User: The target is a bacterial Cys-tRNA(Pro)/Cys-tRNA(Cys) deacylase, and the binder is a 79-residue minibinder.

Target sequence: MSRTMNTPPATPATRALDRLGIAYEALPYAHDPDVTSYGAEAASALGLDPASVYKTLVVKLDTGRFAMACVPVSTMADLKAVAAACGAKKAVLAAEADVRRLTGYVLGGVSPLGTRSRLDVVIDAQAHEHPRVCVSGGRRGFDIRLSPDDLVRACGARVADIARADEH

Starting binder: MSKLFQALLRIREVAGDEMAEAIFLYYGQEEFDYVRHTLRELLKAGLITQEEFERFFRIMVENAGKETEEGYKEFMARN

Predicted starting complex, target first:
Amino acid sequence: MSRTMNTPPATPATRALDRLGIAYEALPYAHDPDVTSYGAEAASALGLDPASVYKTLVVKLDTGRFAMACVPVSTMADLKAVAAACGAKKAVLAAEADVRRLTGYVLGGVSPLGTRSRLDVVIDAQAHEHPRVCVSGGRRGFDIRLSPDDLVRACGARVADIARADEH
Amino acid sequence: MSKLFQALLRIREVAGDEMAEAIFLYYGQEEFDYVRHTLRELLKAGLITQEEFERFFRIMVENAGKETEEGYKEFMARN
Repeated sequence: MSRTMNTPPATPATRALDRLGIAYEALPYAHDPDVTSYGAEAASALGLDPASVYKTLVVKLDTGRFAMACVPVSTMADLKAVAAACGAKKAVLAAEADVRRLTGYVLGGVSPLGTRSRLDVVIDAQAHEHPRVCVSGGRRGFDIRLSPDDLVRACGARVADIARADEH
Repeated sequence: MSKLFQALLRIREVAGDEMAEAIFLYYGQEEFDYVRHTLRELLKAGLITQEEFERFFRIMVENAGKETEEGYKEFMARN
């Protein structure tokens, strides 16, 4: 149940979790509209370990199909590993128009839950190193936190090693 | 003329259409870590200079959200 003073936003993601009877923590935060480092902003604003905060990327596979990859905001997705987890050879990030069309979300608010079209989901295996992980709730300035097992179940996700270190 | 598209035109010239499109897609999703990584690979391969790496990355960050895939396709087809 929500513990904020205000009712958290109802989004396709929260509705998906509600339909499944999956408990989650609603985490609104003040989003600066001039900031585009969405995942890092969320981790900082919420005081969370960046390794437990996950960004969702929509990819296009060489087969022509689309998928979503969830990796820690502190890492980069290994696009070859994402492709392999989906039974494909190559993956690239999807065009912004395809992200909007397939998910119904805007950049910085893409959730792996409640997407307009059903998409294959791959979640990085490091998620299971945390009792709970954080993903977008489907709007900028709104995250949700839940167990990785519940996230995997809610997404019908595959788990694989798809993250690699940021080369900064 | 768009500085972003001029940078992508130069990338197409030195690394091909697929590379320019990949970088534009990373830019379009505001995945600037992927933009930086890809530009660094071009630098390591000797396809762009250090000055070009720094300038292209700065242009892409500064122009976040300003250009569309349709605009990219129109510009690249015309040039």

What does the site look like?

Advisor: It combines target strand residues K55 to V58 and L93 with surrounding loops and helices. L57, M76, L93 and A95 offer nonpolar surface, T36, S37 and Y38 carry hydroxyls, and K55, R140 and R164 bring positive charge. The binder faces them mainly with its second and third helices and the connecting loop. Every structure here is computed, and each swap's effect is inferred from how a prediction rates the interface, with nothing measured. Each step is compared with the parent sequence, meaning the best design up to that point.

User: What does Q29→V do?

Advisor: Binder Q29, in the second helix, hydrogen-bonds to the backbone of target V58 and A94 and rests against L93 and L107. With valine, predicted affinity is about the same, so the parent sequence stays. V29 meets target A95 and E96, while binder D33 gains a salt bridge to target K55 and binder H37 loses its hydrogen bond to target R164. The gains may offset the losses.

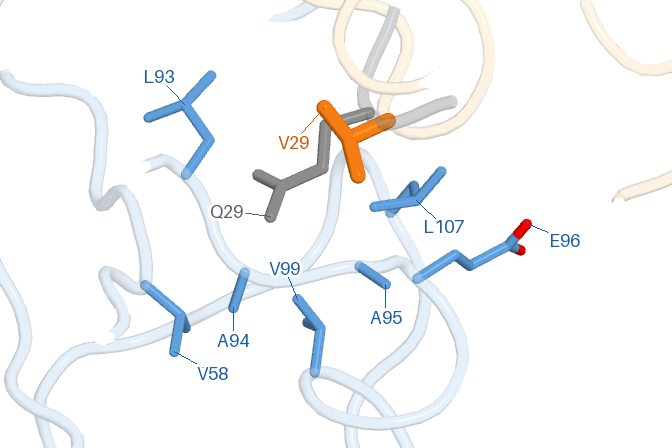
Q29→V near target V58, L93, A94, A95 and E96, with the old side chain gray, the new one orange and target residues blue. Throughout, dashed lines are the polar contacts of just the one model drawn; the text counts only contacts that most of the models share.

User: How about E31→V?

Advisor: From the binder's loop, E31 forms a salt bridge with target K55 and touches L57 and L93. The variant is predicted to bind far worse. It has no reliable placement on the target, plausibly because valine offers neither charge nor a polar tip.

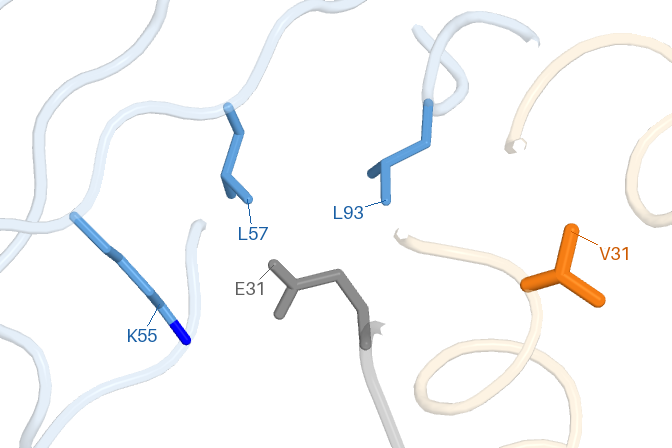
E31→V beside target K55, L57 and L93.

User: And E31→K?

Advisor: This reverses the charge of the glutamate paired with target K55. It comes out far behind in the prediction, with no settled binding position. Repulsion between the two lysines is a likely cause.

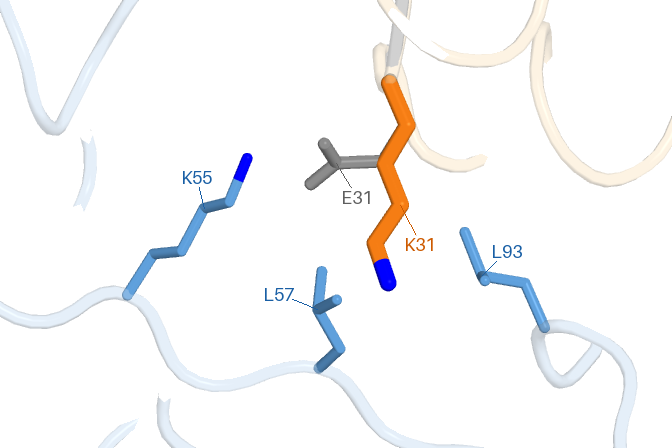
E31→K with target K55, L57 and L93.

User: What happens with E30→L?

Advisor: Binder E30, in the same loop, lies against target T36 and hydrogen-bonds to Y38. Predicted affinity is much lower, and the complex becomes uncertain. Leucine's side chain cannot make that hydrogen bond, which may help position the loop.

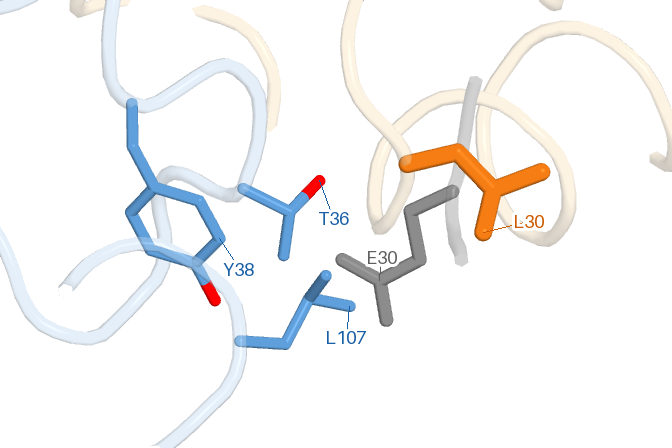
E30→L near target T36, Y38 and L107.

User: What about Q29→E/E69→M?

Advisor: Binder Q29 bonds to the target backbone, while E69, in the binder's fifth helix, only grazes target A95. The pair is expected to hurt greatly, and no dependable arrangement emerges. Glutamate cannot donate hydrogen bonds as glutamine does and would put charge near target L93, but this step cannot separate the two swaps.

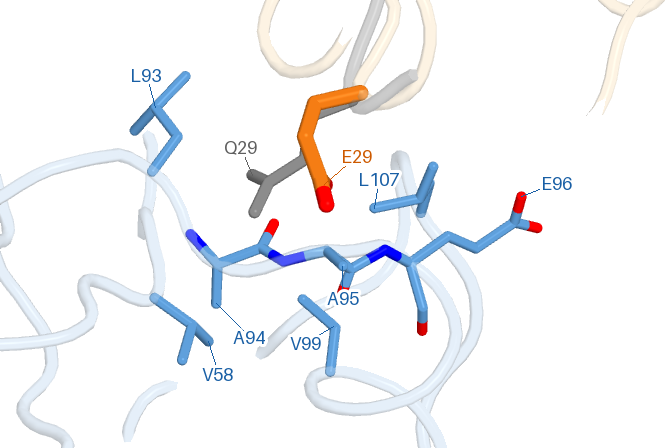
Q29→E among target V58, L93, A94 and L107.

User: How does Y26→E fare?

Advisor: Y26, in the binder's second helix, leans on target L93. With glutamate, the design is predicted to bind far worse and cannot be placed reliably. A charged group is probably a poor substitute for a ring covering a nonpolar side chain.

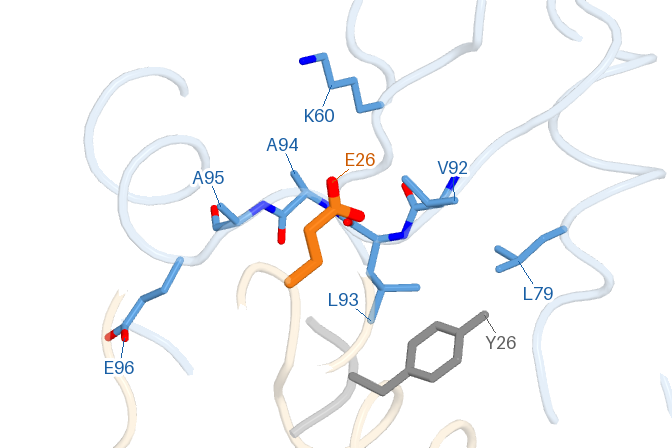
Y26→E near target L79, V92, L93 and A94.

User: What does E69→F do?

Advisor: Binder E69 has just that glancing contact with target A95. Predicted affinity is much higher with phenylalanine, and this becomes the parent sequence. F69 settles against A95, and binder L25 gains contact with target V92. The ring likely covers this small nonpolar patch better than a carboxylate, which prefers water.

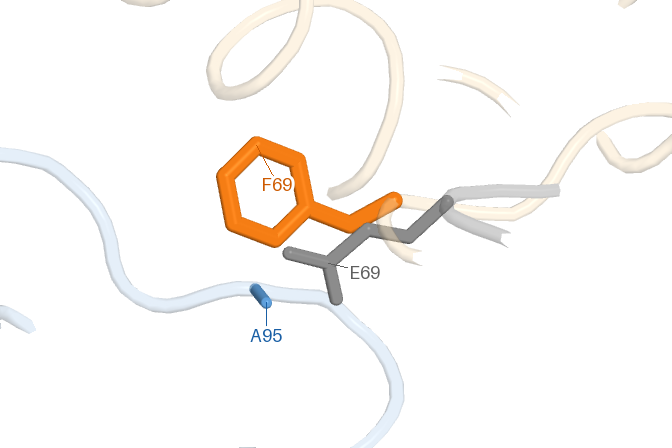
E69→F beside target A95.

User: And E41→S?

Advisor: E41, in the binder's third helix, sits near another negative charge, target E167. The prediction is essentially unchanged, so E41 stays. Serine makes no consistent target contact, suggesting that any repulsion it removes costs little.

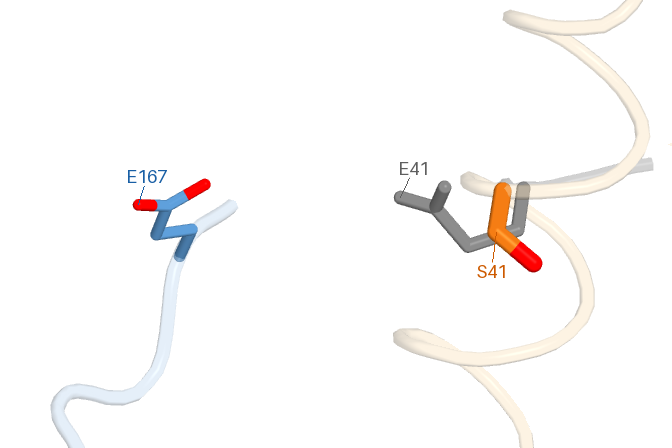
E41→S with target E167.

User: How about L25→Y?

Advisor: L25, in the binder's second helix, now touches target V92 and A95. Tyrosine comes out far behind in the prediction, leaving the binder's position unresolved. Its larger, rigid ring and hydroxyl may not fit where leucine does.

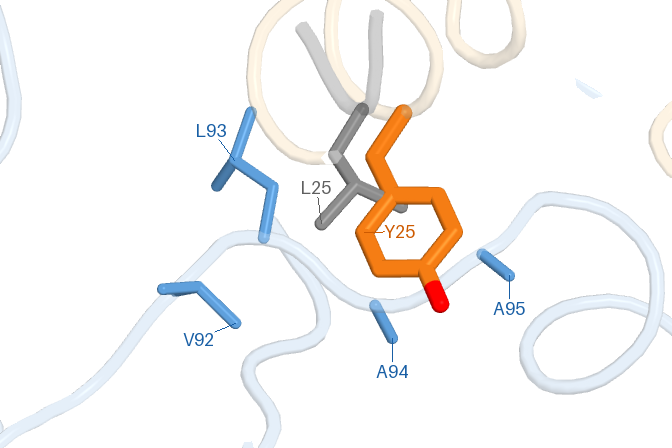
L25→Y alongside target V92, L93, A94 and A95.

User: What happens with G28→Q?

Advisor: Binder G28, in the same helix, lies just within reach of target E96 and L107. The swap is expected to hurt badly. No trustworthy complex results, perhaps because this close approach leaves little room for a side chain, or because the backbone needs glycine's flexibility.

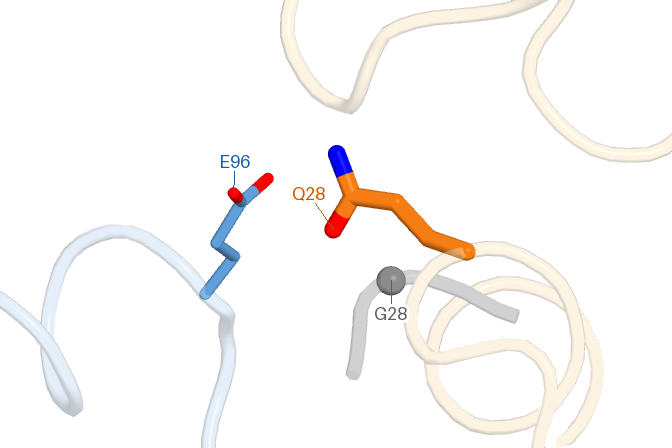
G28→Q near target E96.

User: What about Q29→I?

Advisor: In this parent sequence, Q29 bonds to the backbone of target V58 and A94 and contacts L93 and V99. Predicted affinity is far lower, with no clear docking position. Lost hydrogen bonds alone cannot explain it, since valine also lacks them and is tolerated. Isoleucine's extra bulk or the presence of binder F69 might make the difference.

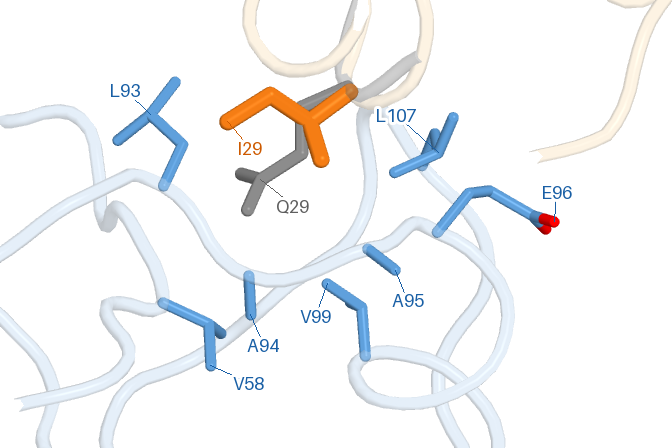
Q29→I among target V58, L93, A94 and V99.

User: How does Y34→I fare?

Advisor: Y34, in the binder's third helix, rests on target M76 and hydrogen-bonds to the backbone of A77. The variant is predicted to bind worse. Isoleucine keeps the M76 contact, so the likely cost is losing a polar interaction with nothing to replace it.

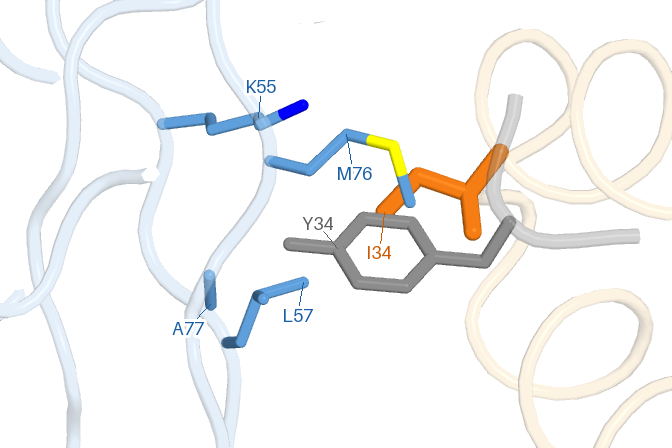
Y34→I near target K55, L57, M76 and A77.

User: And Y34→D?

Advisor: This replaces the same tyrosine, with its contacts to target M76 and A77. Aspartate comes out ahead in the prediction and joins F69 in the parent sequence. D34 still touches M76 and forms a salt bridge with target K55, while binder E31 loses its own.

Elsewhere, binder Y26 reaches target M76, binder E30 pairs with target R140, and binder D33 hydrogen-bonds to target S37. Binder L25 and Q29 lose contact with target V92 and L93, respectively. The new polar network probably outweighs those losses.

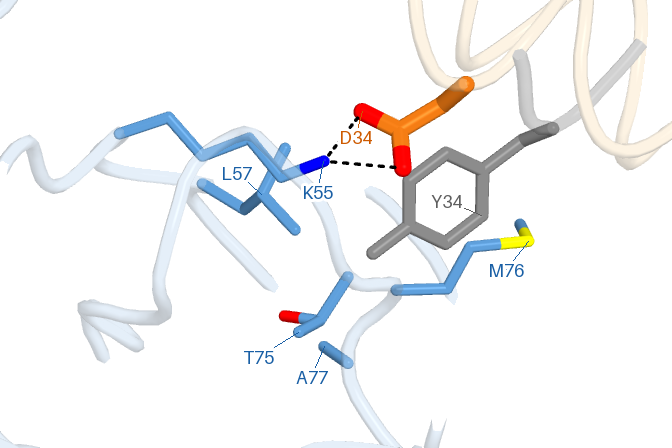
Y34→D with target K55, L57, M76 and A77.

User: What does E31→Q/H37→F do?

Advisor: Binder E31 now just lies against target L57, and H37, in the binder's third helix, against target M76. Together the swaps make predicted affinity much lower. With no reliable structure for the complex, the contacts cannot say which is responsible.

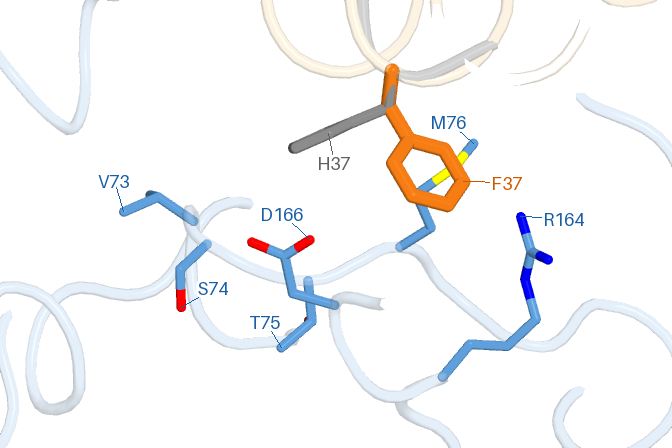
H37→F near target V73, M76, R164 and D166.

User: What about E31→Q/T38→L?

Advisor: Binder E31 again starts against target L57, while T38, in the binder's third helix, only brushes target M76. This pair is predicted to bind better, and both swaps enter the parent sequence. Q31 keeps L57 and hydrogen-bonds to the backbone of target T56, while L38 nestles against M76. Binder Q29 regains target L93, and binder F57 replaces binder F32 against target T36.

A neutral amide may suit position 31 once D34 pairs with the target's lysine, and leucine plausibly suits methionine, though neither swap is tested alone. Since both paired steps include Q31, suspicion for the previous result falls on H37→F.

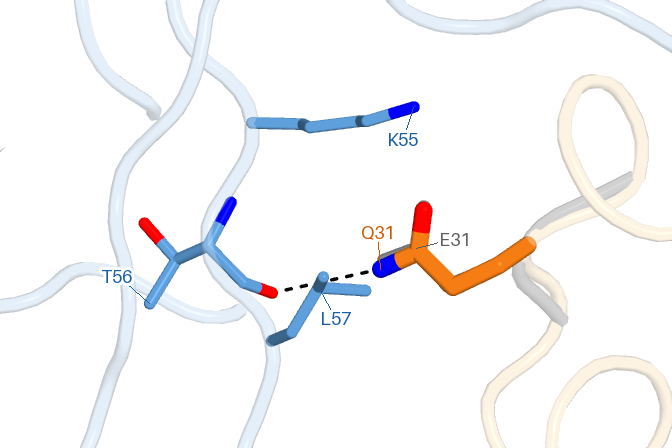
E31→Q beside target K55, T56 and L57.

User: How about Y26→K/F57→S?

Advisor: Binder Y26 covers target M76 and L93, and F57, in the binder's fourth helix, touches target T36. The combination is expected to hurt severely, and the binder finds no definite placement. Losing two aromatic contacts is a plausible cause. That fits the result for Y26→E, but the share due to each swap is unknown.

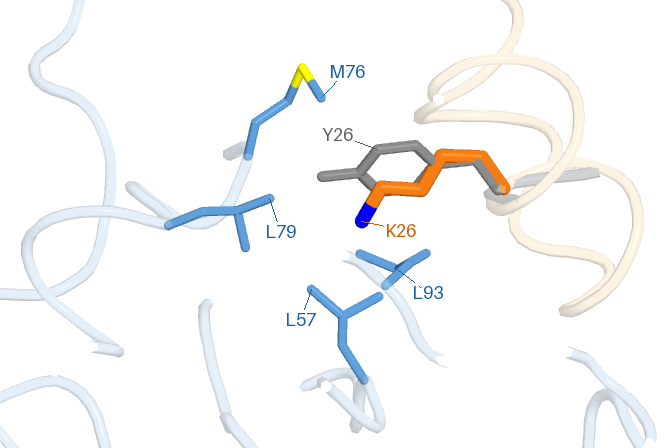
Y26→K among target L57, M76, L79 and L93.

User: What happens with F32→Y?

Advisor: F32, in the binder's third helix, makes only faint contact with target T36 and Y38. The variant comes out about level in the prediction, so the parent sequence stays. Y32 meets T36 as binder F57 loses it, apparently trading one contact for another.

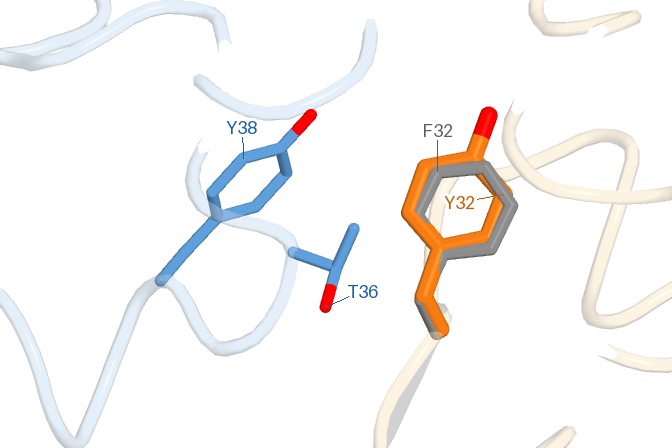
F32→Y near target T36 and Y38.

User: Which design ranks best overall?

Advisor: The one carrying E31→Q/Y34→D/T38→L/E69→F. Its predicted affinity is much higher than the starting binder's, and its interface is modelled with confidence.

Final binder: MSKLFQALLRIREVAGDEMAEAIFLYYGQEQFDDVRHLLRELLKAGLITQEEFERFFRIMVENAGKETFEGYKEFMARN

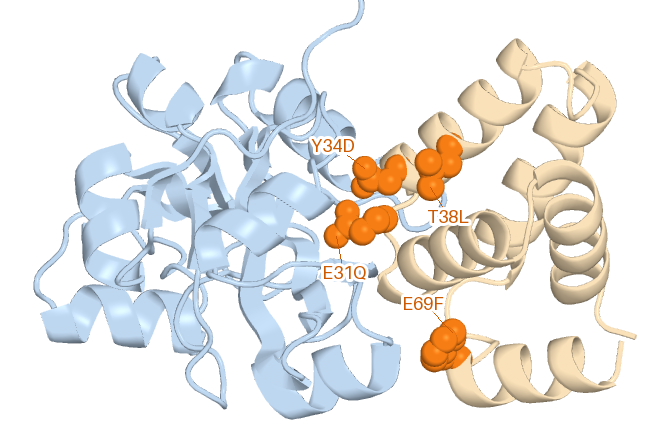
The whole final complex, with the target pale blue, the binder pale orange and side chains that differ from the start as orange spheres.

User: What does this target want from a binder?

Advisor: The predictions favor nonpolar cover for target A95, L93 and M76. Binder F69, the largest gain from a single swap, covers A95 together with L25. Aromatic Y26 spans L93 and M76, and binder H37 and L38 also rest on M76.

They also favor specific polar partners: an acid at binder 34 for target K55, glutamate at binder 30 for target Y38 and R140, and glutamines at binder 29 and 31 for the target backbone. Q31 is supported only alongside D34 and L38. In the final model, binder D33 also bonds to target S37 and binder E41 pairs with target R164, although serine at 41 is neutral in an earlier parent sequence, as tyrosine at 32 is in the final one.

On the binder, the predictions argue against charge at 26, tyrosine at 25, glutamine in place of G28, leucine at 30, and isoleucine at 29 or 34. Valine and lysine are disfavored at 31, at least while that position supplies the salt bridge. Glutamate at 29, phenylalanine at 37 and serine at 57 deserve caution, though each appears only with a second swap.